# Fitting a nanobody to a DUF6455 family protein

How can a single binder satisfy a surface that mixes oily side chains with charged ones? The target, a DUF6455 family protein from Rhodobacterales, presents tryptophan, alanine and arginine close together on its helices. Covering the nonpolar parts is generally favorable, but burying a charge without a partner is costly.

Target sequence: MSSNILHLGDPVTHFWMTRAVARIMGVNLSDAMAEGALSAKAYSDMVTTCRKCPLVAECQHWLATEAVPQNAAFEGCPNRCTLERLQ

Starting nanobody (VHH): QVQLVESGGGLVRPGGSLRLSCAASGSLSDFGILGWYRQAPGKQRELVARIILYSIIAYADSVKGRFTISRDNAKNAVYLQMNSLKPEDTAVYYCNADTASLDEVEYWGQGTQVTVSS

Predicted complex (target, then binder):
């Protein structure tokens, strides 16, 4: 029972979801790393944080409805504060 | 280095249809975000459609119900089916792709002209 408490989402799916959320918010994560605003470890932690998120369906719905740039991610995104600081 | 080449643009009457194609020189399986943008004279480039992986698809409100984005990894191509075309759809259409690499560059095609007029 307890061995199944932590289920990490698919790493490829969540890598792209993290990148897509950032892109909609006008954040280029590669540029942030190059400028020193985001370390490689912090980027990896964002993807892991996204993989732990219980709101995948909500995130995917938001990604499918947002065709114009946004100042914030959907309300429950666990990376929202980090992404807003990188804006 | 990847090149994206658009094709399928042209002149069409209002109410007509066009299918745009975007061929990639590299494997599209390495690209998790693909899109079509357009730019009309004197306007800013705007998103038309975006597909994330294979199923998360967004459309600009002005094209919803008329345009369909798709990808075909076997053919290494991205498509935009444009139906019920209007004069307001006249623009240069650009293919865009984002790769898994942490290098800085997203890729853009050279554009294909779509003109909707009588």
């Amino acid at each position: 029972m307890s061995s199944n408490i932590l289920h990490l989402g698919d790493p490829v799916t969540h890598f792209w979801m993290t990148r897509a959320v950032a892109r909609i918010m006008g954040v280029n994560l590669s540029d942030a790393m190059a400028e020193g605003a985001l370390s490689a470890k912090a980027y990896s932690d964002m993807v892991t944080t996204c993989r732990k998120c219980p709101l995948v369906a909500e995130c995917q719905h938001w990604l499918a409805t947002e065709a114009v740039p946004q100042n914030a991610a959907f309300e429950g995104c666990p990376n929202r504060c980090t992404l807003e600081r990188l804006q | 280095q990847v090149q994206l080449v658009e094709s399928g643009g042209g002149l069409v009457r209002p109410g007509g249809s066009l299918r745009l194609s975007c061929a990639a020189s590299g494997s599209l399986s390495d690209f998790g975000i693909l899109g079509w943008y357009r730019q009309a004279p004197g306007k800013q480039r705007e998103l038309v459609a975006r597909i994330i992986l294979y199923s998360i698809i967004a459309y600009a409100d002005s094209v919803k119900g008329r345009f369909t984005i798709s990808r075909d990894n076997a053919k290494n191509a991205v498509y935009l089916q444009m139906n019920s075309l209007k004069p307001e759809d006249t623009a240069v259409y650009y293919c865009n792709a984002d790769t898994a690499s942490l290098d800085e560059v997203e890729y853009w095609g050279q554009g294909t002209q779509v003109t909707v007029s009588s």

Every structure and binding outcome here comes from computation, with nothing measured in a laboratory. Residues are numbered sequentially along each chain, not by an antibody scheme. All replacements are in the nanobody, and each variant is built on and compared with the current lead, initially the starting design.

## CDR1 and the central helix

Problem: What does p.Ile33Arg do in CDR1?

Solution: It is predicted to impair binding severely. Ile33 rests against the target's Trp16, Arg19, Ala20 and Arg23, whereas the arginine variant has no reliable placement. A long, positive side chain probably fits poorly on this nonpolar patch flanked by positive charges.

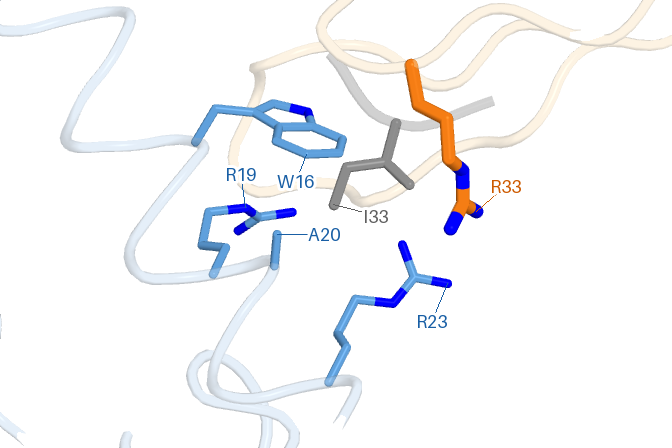
Close-up of p.Ile33Arg with target Trp16, Arg19, Ala20 and Arg23, showing the old side chain in gray, the new one in orange and target residues in blue. Dashes in these pictures mark polar contacts in a single prediction; some don't hold up in repeat predictions, and the text doesn't count them.

## Across CDR2 and CDR3

Problem: How does p.Asp103Leu in CDR3 fare?

Solution: Predicted binding is essentially unchanged, so the replacement is not kept. Asp103 has no consistent partner, and leucine only grazes target Ser30. Elsewhere, the binder's Tyr37 gains a hydrogen bond to target Arg23 while its Asp98 loses a salt bridge to Arg19, changes that may offset each other.

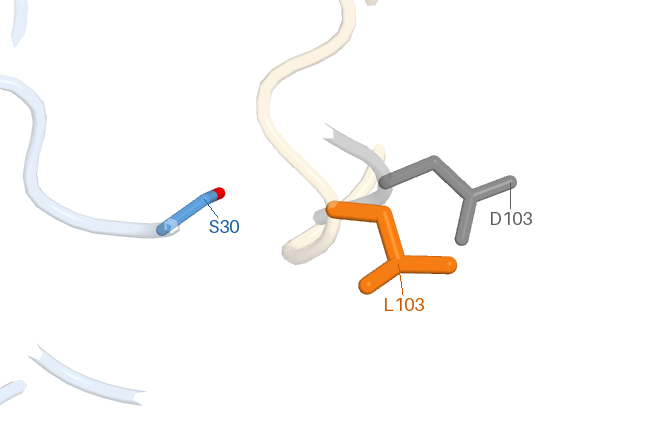
Close-up of p.Asp103Leu with target Ser30.

Problem: What follows from combining p.Ile57Lys in CDR2 with p.Ala100Gly in CDR3?

Solution: The pair is predicted to boost binding greatly and becomes the current lead. Position 57 only brushes target Ala64, before and after. Ala100 lies against target Trp16, while glycine lightly touches Phe15, Trp16, Arg19 and Ser30.

The binder's Tyr37 gains a hydrogen bond to target Arg23, Leu102 settles against Ser30, and the Ser101 backbone switches its hydrogen bond from Arg19 to Ser30. Hydrogen bonds from binder Arg50 to the Glu66 backbone and from the binder's Thr99 backbone to Arg19 disappear. Glycine may let CDR3 reseat itself, but neither replacement is tested alone, so neither can claim the gain.

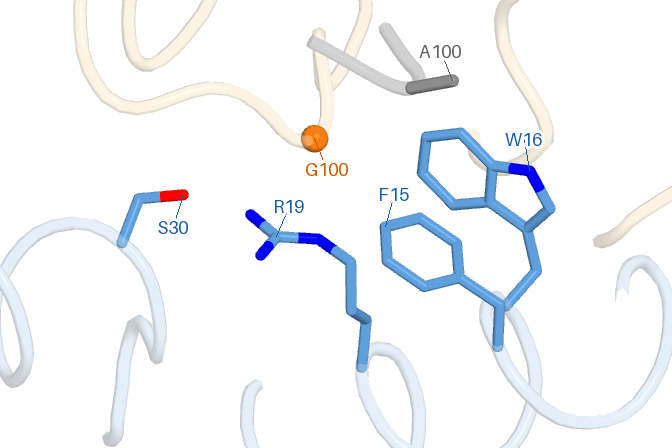
Close-up of p.Ala100Gly with target Phe15, Trp16, Arg19 and Ser30.

Problem: What is the effect of p.Leu53Trp in CDR2?

Solution: Binding is predicted to diminish sharply. Leu53 nestles against the target's Thr13 and Trp16, but with tryptophan no dependable complex emerges. The double ring is also hydrophobic, so its bulk or shape is the likelier obstacle.

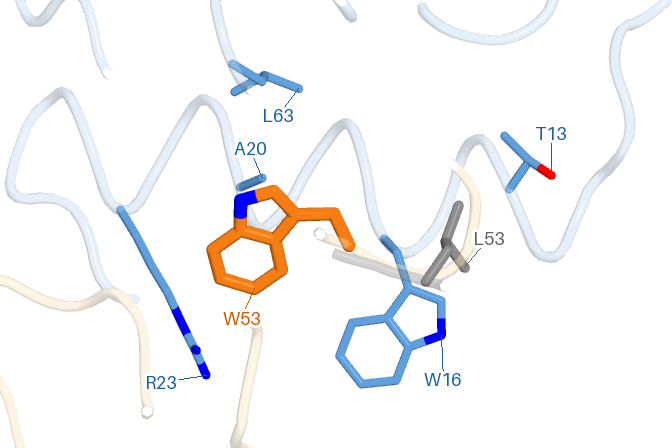
Close-up of p.Leu53Trp with target Thr13, Trp16, Ala20, Arg23 and Leu63.

## CDR3 and its neighboring surface

Problem: How does p.Leu102Tyr compare with the current lead?

Solution: It is predicted to impair binding. Leucine contacts target Ser30 and Met33, while tyrosine keeps Met33 and trades Ser30 for Tyr43. The binder's Tyr37 also loses its hydrogen bond to target Arg23, suggesting that accommodating the ring disturbs the surrounding fit.

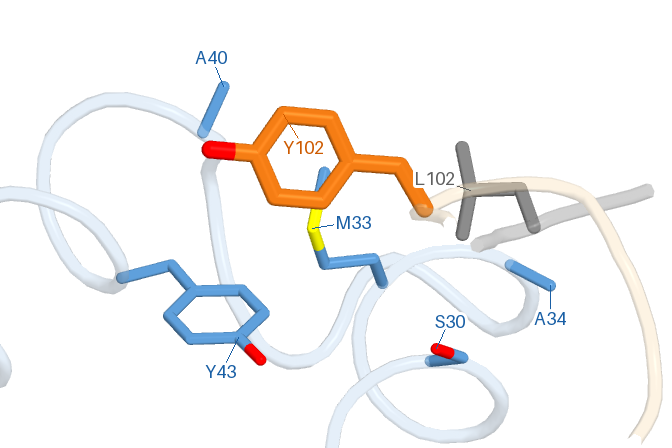
Close-up of p.Leu102Tyr with target Ser30, Met33, Ala34, Ala40 and Tyr43.

Problem: What happens with p.Gly100Ile?

Solution: This replacement is predicted to diminish binding drastically. Glycine skims the target's Phe15, Trp16, Arg19 and Ser30, and the isoleucine variant cannot be placed with confidence. Light contact need not mean spare room: a branched side chain may crowd the helix or restrict the loop's backbone.

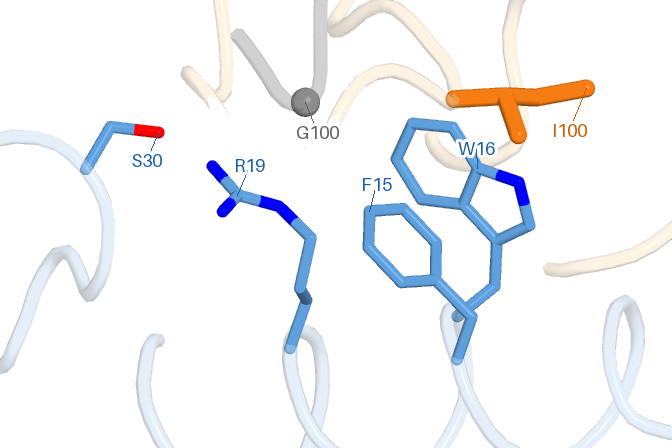
Close-up of p.Gly100Ile, laid onto the earlier design's pose, with target Phe15, Trp16, Arg19 and Ser30.

Problem: Where does p.Val105Ser leave the design?

Solution: Serine is predicted to improve binding, making this variant the current lead. Valine merely presses against target Asp31, whereas serine forms a hydrogen bond with it. A hydroxyl plausibly suits that acidic residue better than methyl groups do.

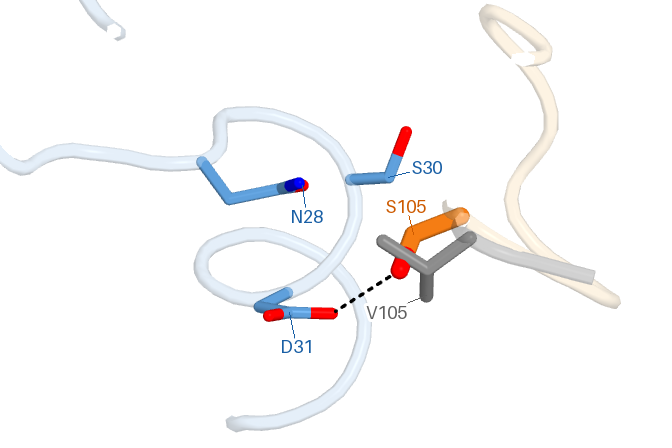
Close-up of p.Val105Ser with target Asn28, Ser30 and Asp31.

## Contact positions in CDR1 and CDR2

Problem: What comes of p.Ile56Leu in CDR2?

Solution: The swap is predicted to impair binding greatly. Ile56 lies against the target's Gln60, Leu63 and Ala64. With leucine, the nanobody shifts on the target and position 56 has no lasting contact. These side chains are isomers, so shape probably matters here beyond hydrophobicity.

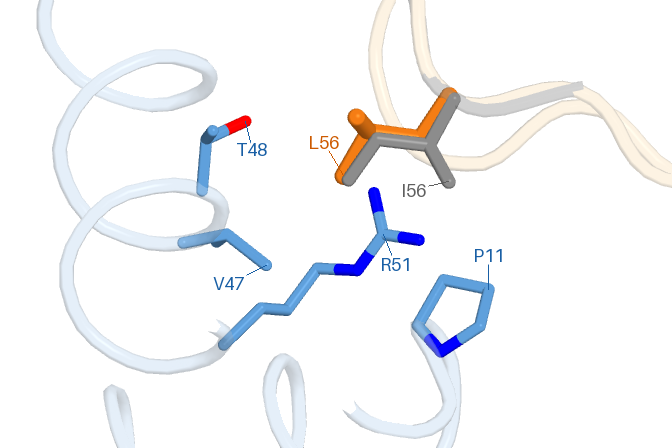
Close-up of p.Ile56Leu, with the old binder laid onto the new pose, showing target Pro11, Val47, Thr48 and Arg51.

Problem: How does the design respond to p.Gly32Phe in CDR1?

Solution: A steep loss follows, with phenylalanine predicted to diminish binding. Gly32 makes only glancing contact with target Trp16, and the variant yields no trustworthy binding arrangement. The loop may need glycine's small size or its backbone freedom.

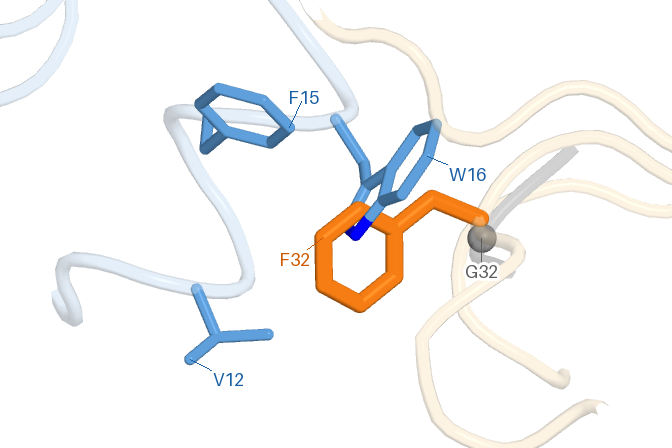
Close-up of p.Gly32Phe, laid onto the earlier design's pose, with target Val12, Phe15 and Trp16.

Problem: What does p.Ile56Phe bring to CDR2?

Solution: It is predicted to impair binding severely. Isoleucine's fit against target Gln60, Leu63 and Ala64 gives way to an uncertain complex. The rigid ring may be too large for this spot on the helix.

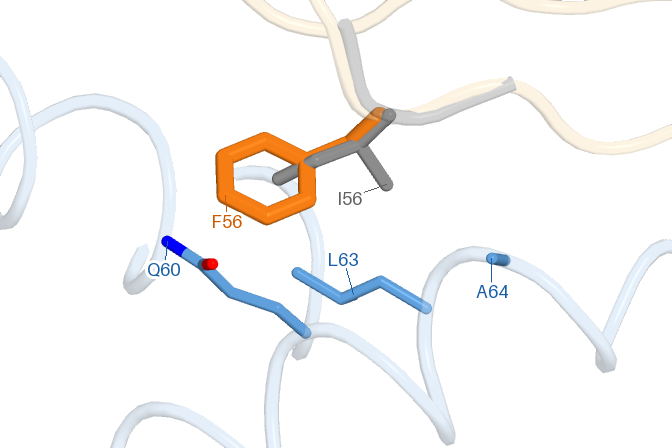
Close-up of p.Ile56Phe, laid onto the earlier design's pose, with target Gln60, Leu63 and Ala64.

## Around the central helix

Problem: What is the consequence of p.Ser105Ala in CDR3?

Solution: Alanine is predicted to diminish binding substantially. The hydrogen bond to target Asp31 vanishes with no stable contact in its place, and binder Leu102 leaves target Ser30. Since both valine and alanine trail serine, the hydroxyl seems to matter more than small size alone.

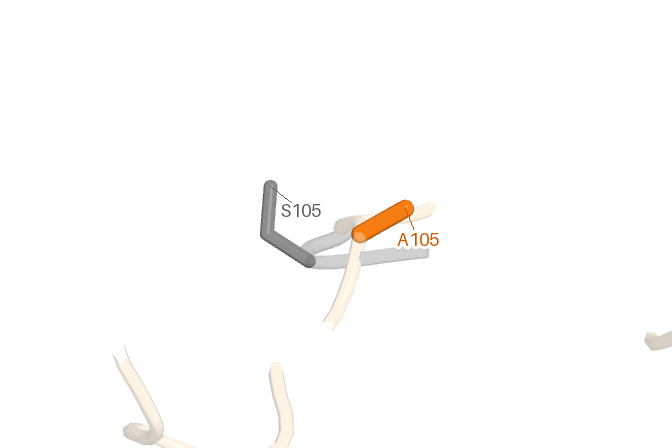
Close-up of p.Ser105Ala, with the old binder laid onto the new pose and no target residue near enough to draw.

Problem: How do p.Phe31Leu and p.Ile33Thr perform together in CDR1?

Solution: Together they are predicted to impair binding. Leu31 sits more firmly against target Trp16 than phenylalanine does. Thr33, however, retains only Trp16, giving up isoleucine's contacts with target Arg19, Ala20 and Arg23. That reduced coverage is a plausible cause, though the two effects cannot be separated.

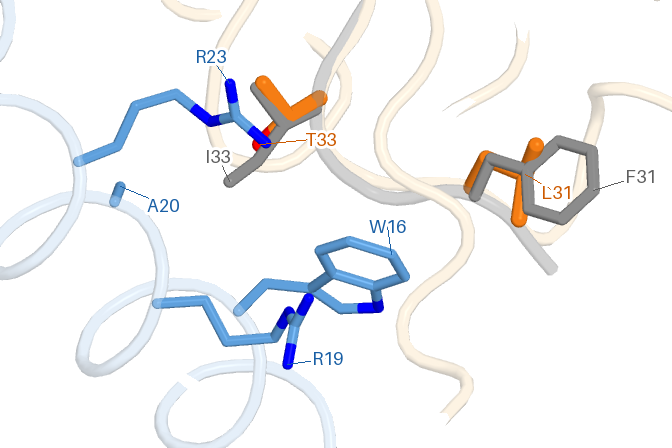
Close-up of p.Ile33Thr and p.Phe31Leu with target Trp16, Arg19, Ala20 and Arg23.

## CDR2 and the helix around target Leu63

Problem: What results from p.Ile56Asn?

Solution: Asparagine is predicted to boost binding, and the variant takes over as the current lead. It gives up isoleucine's packing with target Gln60 and Leu63, keeps Ala64, and hydrogen-bonds to the Gln60 backbone. The binder's Arg50 also gains contact with target Ile24 and hydrogen bonds to the backbones of Leu63 and Glu66. A compact amide appears to offer a polar fit that isoleucine, leucine and phenylalanine cannot.

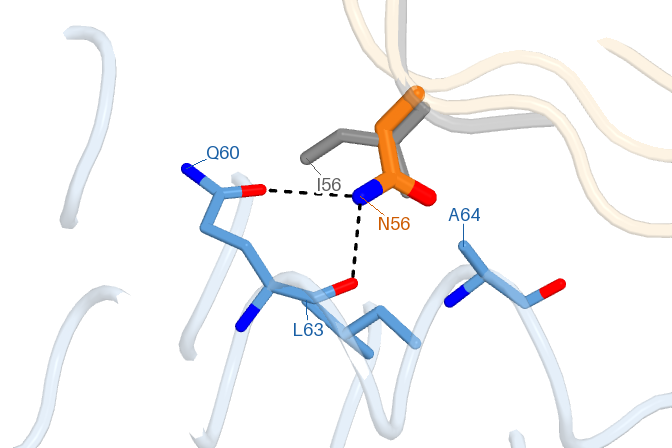
Close-up of p.Ile56Asn with target Gln60, Leu63 and Ala64.

## Loops facing target Trp16 and its surroundings

Problem: How does p.Asp98Glu in CDR3 turn out?

Solution: It is predicted to diminish binding greatly. Both acids contact target Trp16 and form salt bridges with Arg19 and Arg23, and glutamate loses only the packing against Arg23. The contacts hardly explain so large a drop, although the extra methylene may strain the fit.

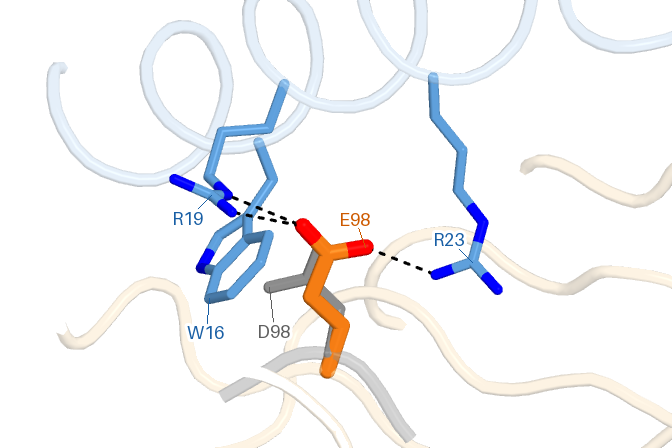
Close-up of p.Asp98Glu with target Trp16, Arg19 and Arg23.

Problem: What happens when p.Phe31Leu in CDR1 accompanies p.Leu53Asp in CDR2?

Solution: The combination is predicted to impair binding. Position 31 loses its faint touch on target Trp16, and position 53 loses its hold on Thr13 and Trp16, although binder Ile33 picks up contact with target Arg23. Aspartate is probably a poor substitute for leucine beside an aromatic ring, but p.Phe31Leu may also contribute.

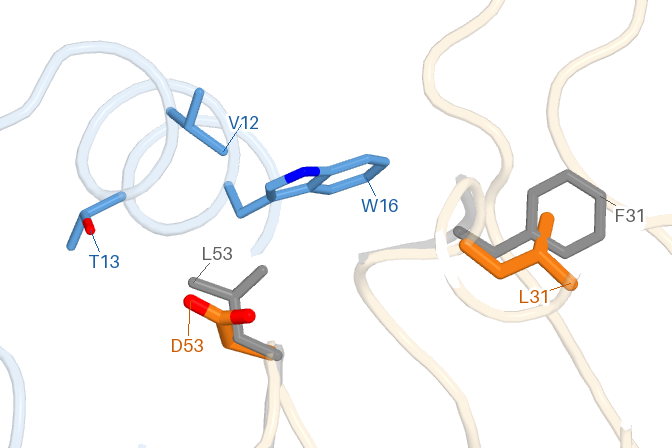
Close-up of p.Leu53Asp and p.Phe31Leu with target Val12, Thr13 and Trp16.

Problem: What is the joint effect of p.Gly32Asp in CDR1 and p.Ala58Val in CDR2?

Solution: Binding is predicted to diminish steeply. In the current lead, Gly32 brushes target Trp16 and Ala58 rests on target Ala64, but this variant has no credible placement. Both replacements add bulk, and one adds charge. The phenylalanine result casts suspicion on losing Gly32, without clearing the valine.

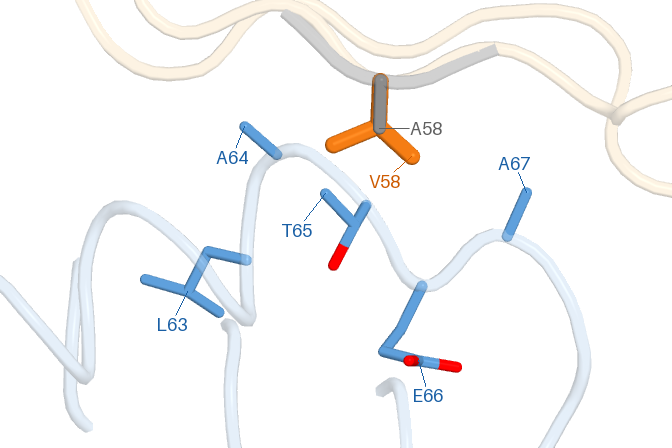
Close-up of p.Ala58Val, laid onto the earlier design's pose, with target Leu63, Ala64, Thr65, Glu66 and Ala67.

Problem: What does p.Asp98Val do in CDR3?

Solution: Valine is predicted to impair binding heavily. It preserves packing against target Trp16 and Arg23 but cannot form the salt bridges to Arg19 and Arg23. The binder's Thr99 backbone gains a hydrogen bond to target Arg19, while its Ser101 backbone loses the one to Ser30. Taken with glutamate, this suggests the position needs both negative charge and aspartate's short reach.

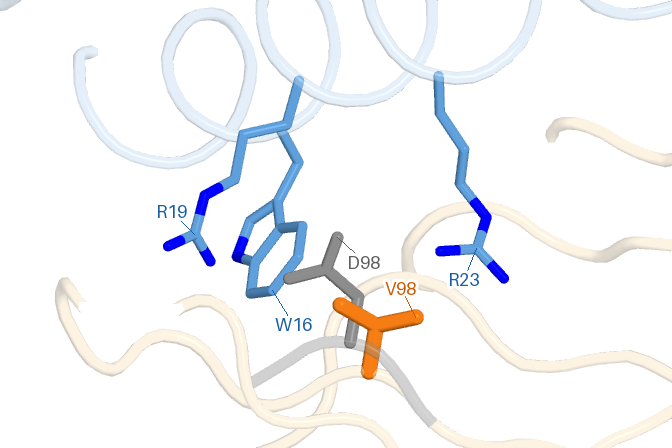
Close-up of p.Asp98Val with target Trp16, Arg19 and Arg23.

## What this target wants from a binder

The best design carries p.Ile56Asn, p.Ile57Lys, p.Ala100Gly and p.Val105Ser. Together they are predicted to improve binding greatly over the start, with a confidently modelled interface.

Final sequence: QVQLVESGGGLVRPGGSLRLSCAASGSLSDFGILGWYRQAPGKQRELVARIILYSNKAYADSVKGRFTISRDNAKNAVYLQMNSLKPEDTAVYYCNADTGSLDESEYWGQGTQVTVSS

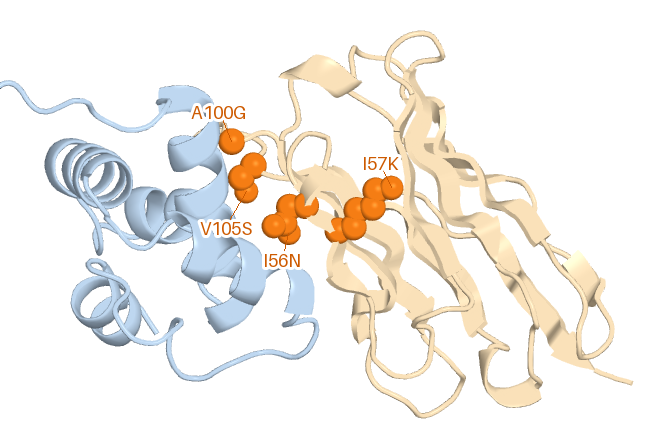
The whole final complex, with the target in pale blue, the binder in pale orange and side chains that differ from the start as orange spheres.

The predictions favor medium-sized aliphatic side chains against the target's nonpolar patches: binder Ile33 on Trp16, Arg19 and Ala20, Leu53 on Thr13 and Trp16, and Leu102 on Met33. The binder's Ile52 and Leu47, never varied, cover target Ala20 and Leu63, and Ala67, respectively.

They also favor short, well-placed polar groups. Binder Asp98 pairs with target Arg19 and Arg23, and Tyr37, Asn96 and Glu106 supply further partners for Arg23. Binder Asn56 and Arg50 engage the target backbone at Gln60, Leu63 and Glu66. Serine is preferred at binder position 105, although its bond to target Asp31 is not among the final model's main contacts.

Finally, the predictions favor keeping glycine at binder positions 32 and 100. They argue against aromatic rings at 32, 53, 56 and 102, positive charge at 33, and lengthening or neutralizing Asp98. Even swaps as conservative as isoleucine to leucine at 56 can carry a large predicted cost on this surface.